# Fitting a minibinder to L-rhamnose mutarotase

A proline on a loop of bacterial L-rhamnose mutarotase, the target, makes a ledge for the first helix of an 83-residue minibinder. The binder's fourth helix lies against the target's strands and leads into a tail loop. All structures and binding effects here are computed predictions, not measurements.

Target: MKQAFVMQLKPGCEAQYRQRHDEIWPDLVVLLKDYGIADYHIYLQPQTLQLFAHCSVPDNFDGAALKQEAVMQRWWHSMSPLMATLPGSHEPLSIPLQPMFCLE

Starting binder: SKEEFAREVIAYIEEAVAVSDPPPEVRAIIEEGIRLIRAGDVEGVRRLLQENFDKLSGSIQFYFAAYIYYVGEGLDSSSFLVQ

A model of the two together, with the target as the first chain:
């Protein structure tokens, strides 16, 4: 099952955002794979600083449980200075995207 | 809460405006959007975004869309899922 969403990077944070992902924590990689997340790609529109992401998740994906994982929360906390977040949390402010076309 | 989300979105919009220093016409549109957000006028924000889409930067478009999504479509005080 495909998920896609858009997030907002803060001005001047492009290089640091990329570097943090180049140095992604091994524990986070293990966690995401354990939840069945695959084909996770993030793209930057460099003029708007929008971050467009998509991934595949299993039919039984438990996103609510993932959000409660300590590693996930620590990652979000570390990234939160670079981007817009939800009020009262460090989770990235994200808008889900509607699927419009799939070429199989 | 909706009020807490509105304050946070306004803060992000103001940060974006401070960085980009938009022309007076665009600044006036953004300030009207902020006024509508403070008033809780979701439909007003939607119309403002639609009517002025091509004049607004992508970041401002994103923040108005985020407000519309979380306050108007998916988040009321009883279904707010952050935290």
């Amino acid at each position: 099952m495909k998920q896609a969403f858009v997030m907002q990077l803060k001005p001047g944070c492009e290089a640091q955002y990329r570097q943090r992902h180049d140095e992604i924590w091994p524990d986070l990689v293990v966690l995401l794979k354990d939840y069945g997340i695959a084909d996770y790609h993030i793209y930057l529109q460099p003029q708007t600083l929008q971050l467009f992401a998509h991934c595949s998740v299993p039919d039984n994906f438990d996103g609510a449980a993932l959000k409660q994982e300590a590693v996930m929360q620590r990652w979000w906390h570390s990234m939160s200075p670079l981007m817009a977040t939800l009020p009262g949390s460090h989770e990235p402010l994200s808008i889900p995207l509607q699927p419009m076309f799939c070429l199989e | 809460s909706k009020e807490e989300f509105a304050r946070e979105v306004i803060a992000y919009i103001e940060e974006a405006v401070a960085v980009s220093d938009p022309p007076p016409e665009v600044r006036a549109i953004i300030e009207e959007g902020i006024r509508l957000i403070r008033a809780g006028d979701v439909e007003g924000v939607r119309r403002l975004l639609q009517e002025n889409f091509d004049k607004l930067s992508g970041s401002i478009q994103f923040y108005f869309a985020a407000y519309i999504y979380y306050v108007g479509e998916g988040l009321d005080s009883s279904s707010f899922l952050v935290q």

Each mutant is built on the running best, initially the starting binder, and swaps carry forward only where stated.

## Val19Ala, Ser59Ala, Phe80Arg, Val82Ala

First-helix Val19 touches target Pro11, fourth-helix Ser59 grazes target Gln8, and tail residues Phe80 and Val82 lack steady partners. Do these swaps leave binding unchanged?

Prediction: Yes, about unchanged. Arg80 hydrogen-bonds to target Ser94 and Ala82's backbone to target Trp76, but losing the Pro11 contact may offset the tail's gains.

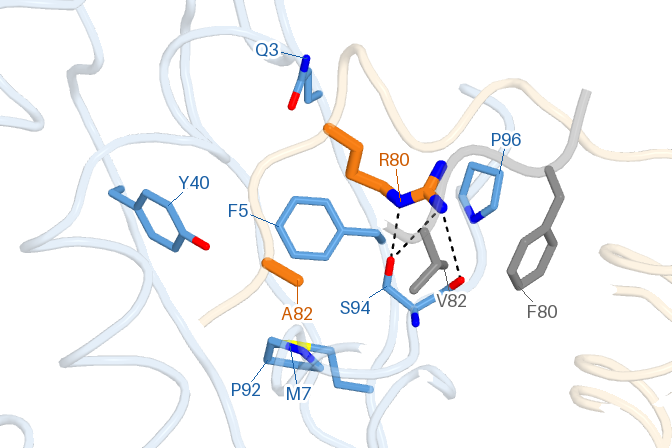
Val82Ala and Phe80Arg, old binder overlaid on the new pose, with old side chains gray, new ones orange and target residues, including Phe5 and Ser94, blue. Here and below, any dashes link polar atoms that lie close in one sampled model; the text counts only contacts that most of the models share.

## Glu15Trp, Ser59Gln

First-helix Glu15 brushes target Lys10, and Ser59 skims target Gln8 and Thr48. Would these swaps strengthen the grip?

Prediction: No, they weaken it. No reliable pose emerges, so contacts cannot explain why.

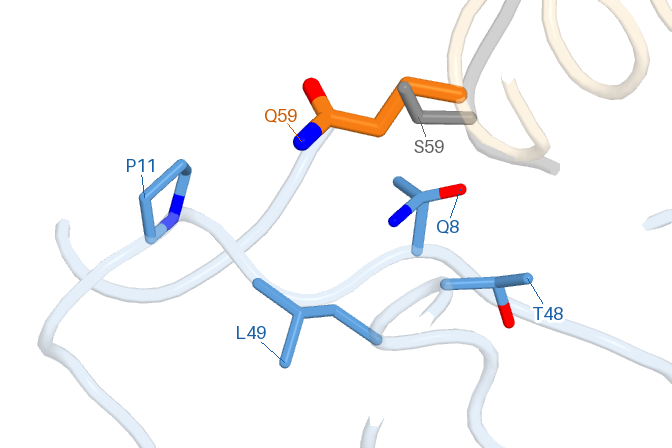
Ser59Gln near target Gln8, Pro11 and Thr48.

## Glu4Lys, Phe5Ile

Both first-helix residues rest on target Pro87, with Phe5 also reaching target Leu93. In what direction, if any, would binding move?

Prediction: Upward, making this the running best. Ile5 sits against target Leu86 and Pro87, while Lys4 only grazes Pro87. A branched hydrophobe may suit this ledge, though neither swap is tested alone.

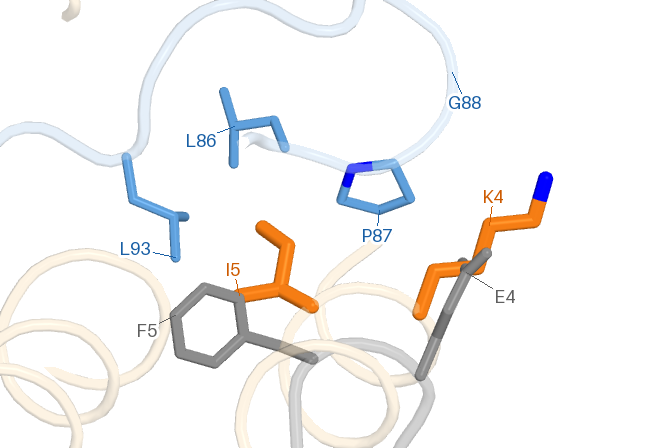
Phe5Ile and Glu4Lys near target Leu86, Pro87 and Leu93.

## Glu15Arg, Phe62Thr, Ala65Gly, Val82Thr

Fourth-helix Phe62 covers target Val6, Met7, Gln8, Leu93 and Ile95; the other three touch lightly. How does this mutant stack up against the running best?

Prediction: Far behind, with no dependable pose. Threonine probably underfills this largely nonpolar patch, and glycine may loosen the helix.

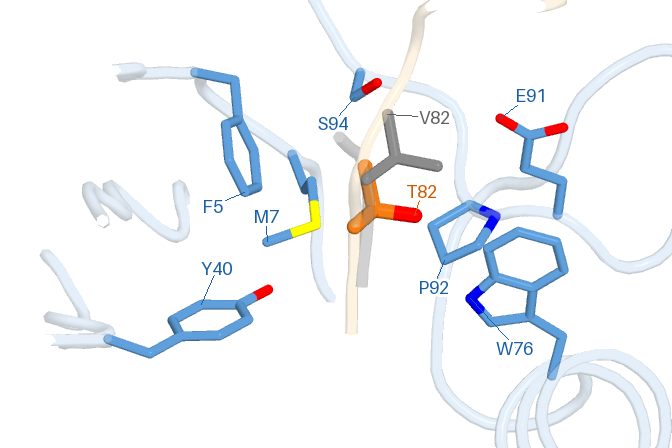
Val82Thr near target Phe5, Trp76 and Pro92.

## Lys2Arg, Lys4Glu, Ile5Phe, Gly58Ala

Lys2 has no steady partner, Lys4 and Ile5 sit at target Pro87, and fourth-helix Gly58 skims target Thr48. Do these swaps leave binding unchanged?

Prediction: No, binding goes down. Ala58 meets target Thr48, while Phe5 trades target Leu86 for Leu93, which binder Tyr12 releases. Undoing the earlier pair is the likely cost.

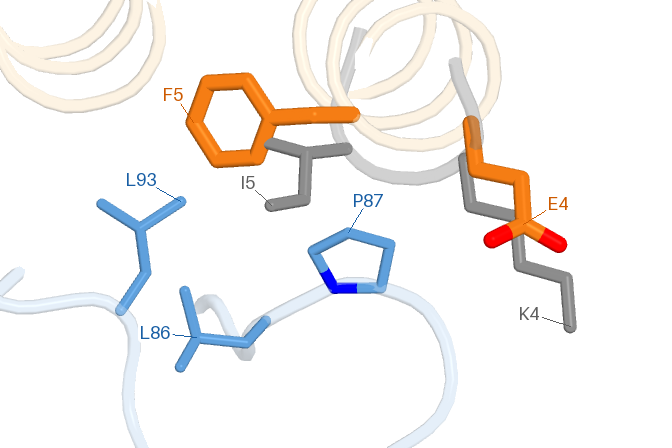
Ile5Phe and Lys4Glu near target Leu86, Pro87 and Leu93.

## Ala66Gly, Ser78Ala, Leu81Met, Val82Ile

Fourth-helix Ala66 touches target Ile95, and tail Leu81 touches target Ile37, Cys55 and Phe61; Ser78 and Val82 make little contact. Would these swaps strengthen the grip?

Prediction: No, they weaken it. Ile82 reaches target Met72, but Met81 exchanges target Phe61 for Phe5, and Gly66 nearly loses Ile95. Glycine may cost both packing and helix stability.

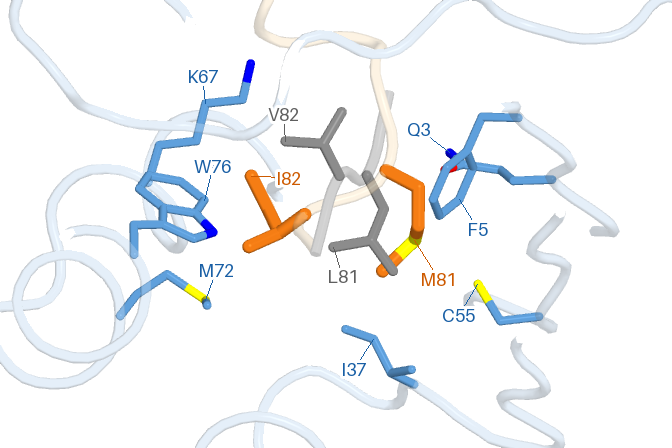
Leu81Met and Val82Ile near target Phe5, Ile37 and Met72.

## Ser78His, Leu81Pro

Ser78 lacks a steady partner, and Leu81 occupies the hydrophobic pocket around target Ile37. Which way, if any, would binding move?

Prediction: Neither; it roughly stays put. The backbones of His78 and Pro81 hydrogen-bond to target Lys67 and Tyr40 respectively, without evident benefit.

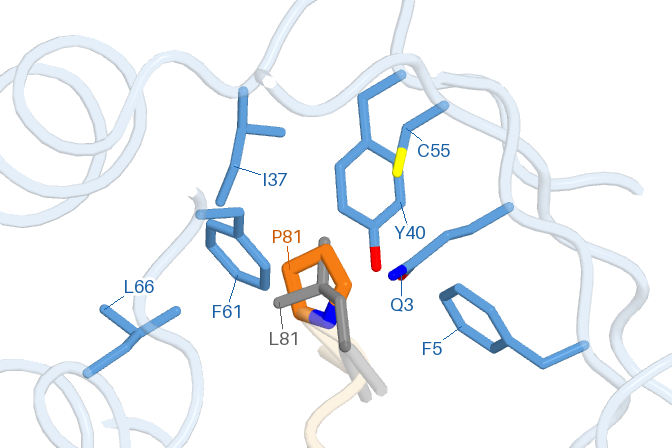
Leu81Pro near target Ile37, Tyr40 and Phe61.

## Tyr63Leu, Tyr70Met

On the fourth helix, Tyr63 touches target Gln8 and Ala84, while Tyr70 lies against target Leu86 and Leu93 and hydrogen-bonds to target Ser94's backbone. How does this mutant compare with the running best?

Prediction: Far behind, and its pose is uncertain. Losing both rings and their hydroxyls plausibly removes packing and a polar anchor.

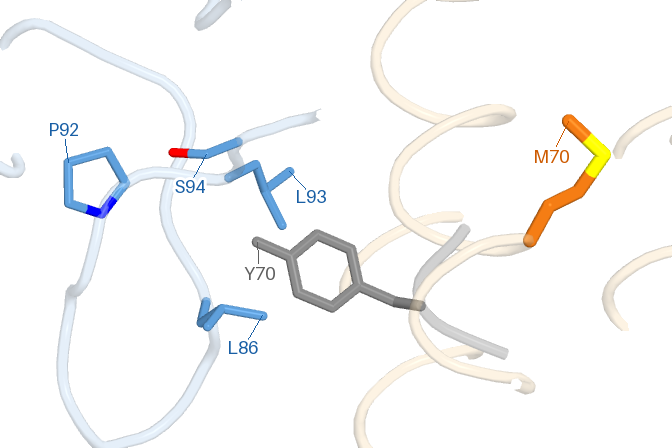
Tyr70Met, overlaid on the earlier design's pose, near target Leu86, Leu93 and Ser94.

## Tyr70Met, Gln83Ile

Tyr70 bonds to target Ser94, and Gln83, the tail's tip, touches target Tyr40. Do these swaps leave binding unchanged?

Prediction: No, binding drops sharply. Ile83 gains contacts, including target Leu32 and Met72, but Met70 abandons the tyrosine's partners for target Pro87. Both mutants carrying Met70 fare badly, suggesting the ring and hydroxyl matter.

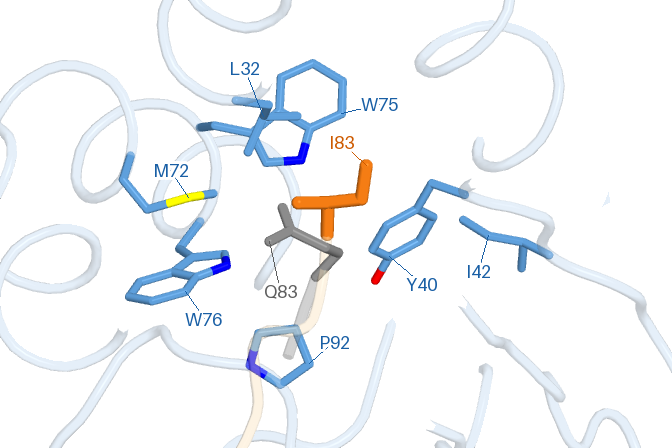
Gln83Ile near target Leu32, Tyr40 and Met72.

## Leu81Pro, Gln83Met

Leu81 sits in the target's Ile37 pocket, and Gln83 leans on target Tyr40. Would these swaps strengthen the grip?

Prediction: Yes, and this becomes the running best. Pro81's backbone bonds to Tyr40, Met83 nestles among target His21, Ile24, Leu32, Ile42 and Trp75, and binder Ser77 and Ser78 bond to target Glu91. Proline brought no clear gain alongside His78, so methionine's flexible, nonpolar chain is the likelier contributor.

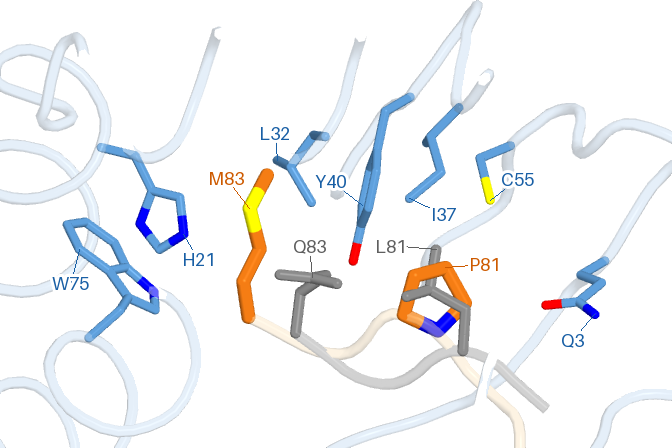
Gln83Met and Leu81Pro near target His21, Tyr40 and Trp75.

## Phe62Met, Asp76Glu

Phe62 spans the target strands bearing Val6 and Leu93, and tail Asp76 brushes target Leu86. In what direction, if any, would binding move?

Prediction: Downward. Glu76 remains peripheral, while binder Met62, Tyr12 and Tyr70 all lose target Leu93. The flat phenyl ring may organize this cluster better than a flexible chain.

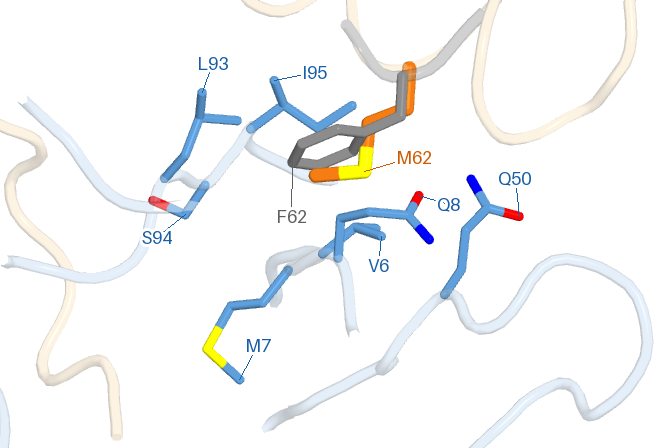
Phe62Met near target Val6, Leu93 and Ile95.

## Tyr12Leu, Met83Gln

First-helix Tyr12 touches target Ala84 and Leu93 and bonds to target Thr85's backbone; Met83 fills the pocket by target Trp75. How does this mutant stack up against the running best?

Prediction: Far behind. Leu12 keeps only Ala84, and Gln83 makes just a backbone bond to target Tyr17. Weakening both anchors apparently outweighs a new salt bridge from binder Glu15 to target Lys10.

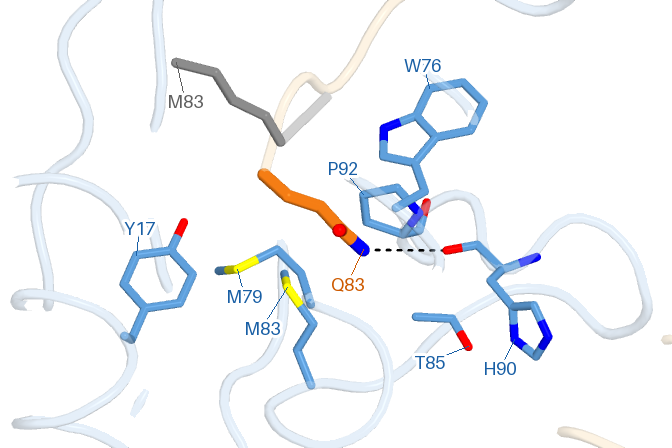
Met83Gln near target Tyr17, Trp76 and Pro92.

## Gln61Arg, Met83Gln

Fourth-helix Gln61 has no lasting contact, while Met83 presses against target Leu32 and Trp75. Do these swaps leave binding unchanged?

Prediction: No, binding goes down. Arg61 finds no partner and Gln83 only skims the pocket, suggesting a polar amide suits it less well.

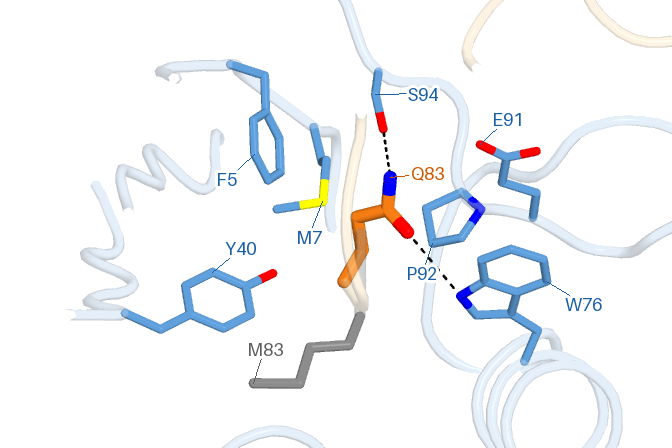
Met83Gln near target Met7, Tyr40 and Pro92.

## Ser59Gln, Pro81Leu

Ser59 grazes target Gln8, and Pro81 fits among target Phe5, Ile37, Tyr40, Cys55 and Phe61. Would these swaps strengthen the grip?

Prediction: No, they weaken it greatly. Gln59 reaches target Pro11, Leu81 shifts toward target Leu66 and Met72, and the tail's bonds to target Glu91 vanish. Proline's rigidity may position a tail ending in methionine, though Gln59 could share the blame.

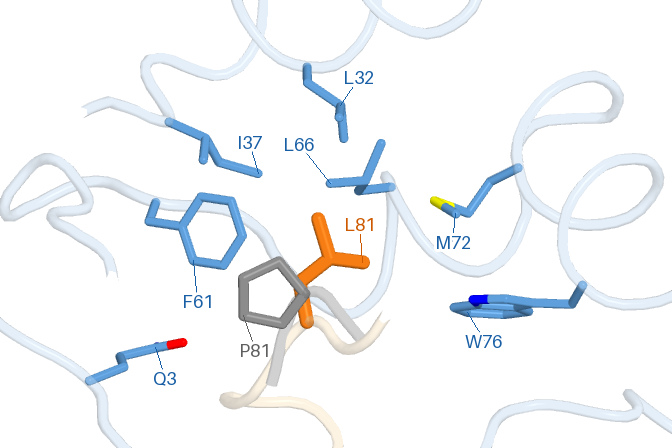
Pro81Leu near target Ile37, Leu66 and Met72.

## Phe62Tyr, Pro81Phe

Phe62 rests on target Val6 and Leu93, and Pro81 on target Phe5 and Cys55. Which way, if any, would binding move?

Prediction: Downward. Tyr62 bonds to the backbones of Val6 and Leu93 but stops packing against the latter. Phe81 shifts as leucine did, and the bonds to target Glu91 again disappear, hinting that bulk displaces the tail.

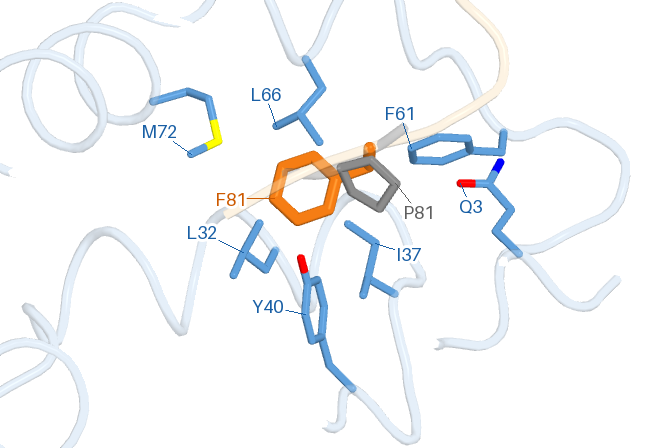
Pro81Phe near target Leu32, Leu66 and Met72.

## Ser59Tyr, Tyr63Ser, Ser77Asp, Ser78His

Ser59 skims target Gln8, Tyr63 touches target Gln8 and Ala84, and both tail serines bond to target Glu91. How does this mutant compare with the running best?

Prediction: Far behind. Tyr59 reaches target Lys10 and Pro11, and His78 bonds to target Lys67 and Ser94, but Ser63 and Asp77 disengage. The missing ring at 63 and repulsion between Asp77 and Glu91 are plausible causes.

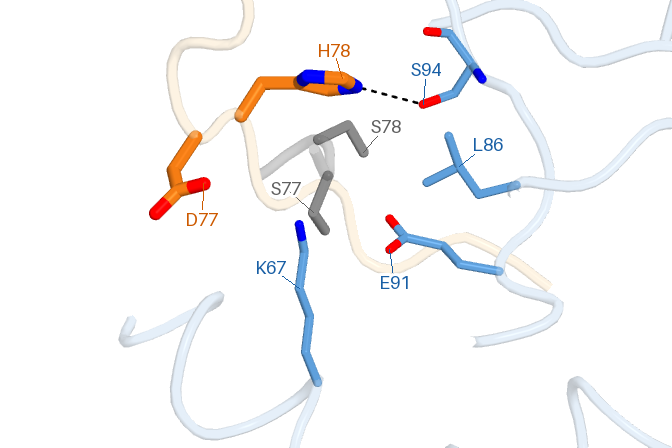
Ser78His and Ser77Asp near target Lys67, Glu91 and Ser94.

## Ser78His, Ser79Asp, Phe80Arg, Val82Ala

Along the tail, Ser78 bonds to target Glu91 and Ser94, Ser79 grazes target Gln3, Phe80 touches target Phe5 and Pro96, and Val82 meets target Trp76 and Pro92. Do these swaps leave binding unchanged?

Prediction: No, binding goes up, and the swaps are kept. His78 settles against target Ala64 and Lys67, and Asp79 against Gln3. Arg80 retains phenylalanine's partners and bonds to Ser94, so its long stem and polar tip may both help. Ala82 keeps the backbone bond to Trp76, though binder Met83 loses some packing. No single swap can claim the gain.

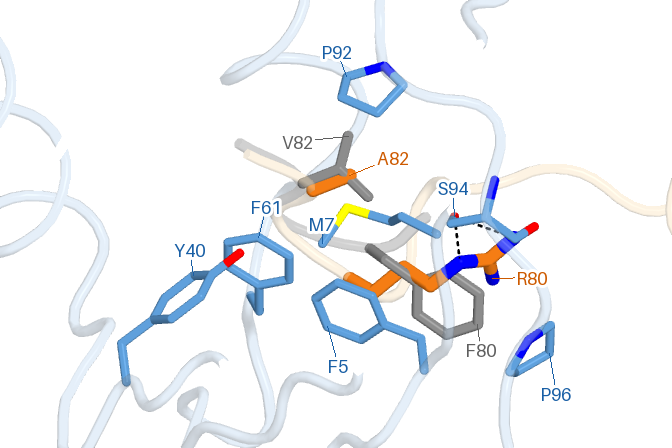
Val82Ala and Phe80Arg near target Phe5, Ser94 and Pro96.

## The resulting design

The best design overall carries Glu4Lys, Phe5Ile, Ser78His, Ser79Asp, Phe80Arg, Leu81Pro, Val82Ala and Gln83Met. It is predicted to bind far better than the starting binder, with a confidently modelled interface.

Final binder: SKEKIAREVIAYIEEAVAVSDPPPEVRAIIEEGIRLIRAGDVEGVRRLLQENFDKLSGSIQFYFAAYIYYVGEGLDSHDRPAM

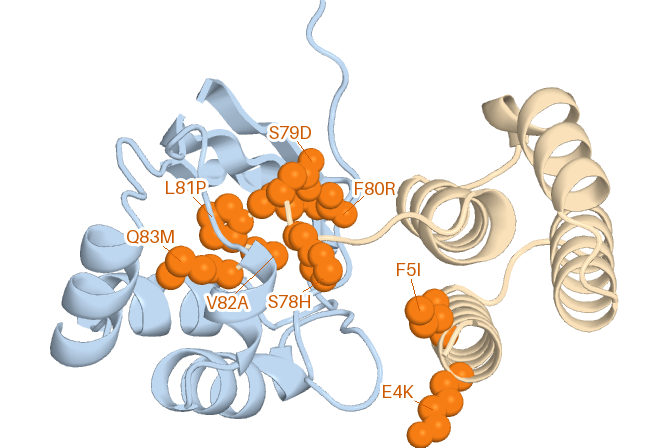
The final complex, target pale blue and binder pale orange, with side chains that differ from the start as orange spheres.

## What this target wants

On the binder's helices, the predictions favor aromatic rings around target Leu93: phenylalanine at 62, and tyrosines at 12 and 70 that also hydrogen-bond to the target's backbone. They favor keeping Tyr63 and Ala66, with Lys4 and branched Ile5 at the proline ledge.

In the tail, they favor compact, rigid proline at 81 together with nonpolar methionine at 83, supported by polar His78, Asp79 and Arg80 and small Ala82 as a set.

They discourage replacing the helical rings, putting glycine in the fourth helix, enlarging 59 or the proline at 81, placing an acid at 77, or returning 83 to glutamine. Because every mutant combines swaps, each single-position preference remains an inference.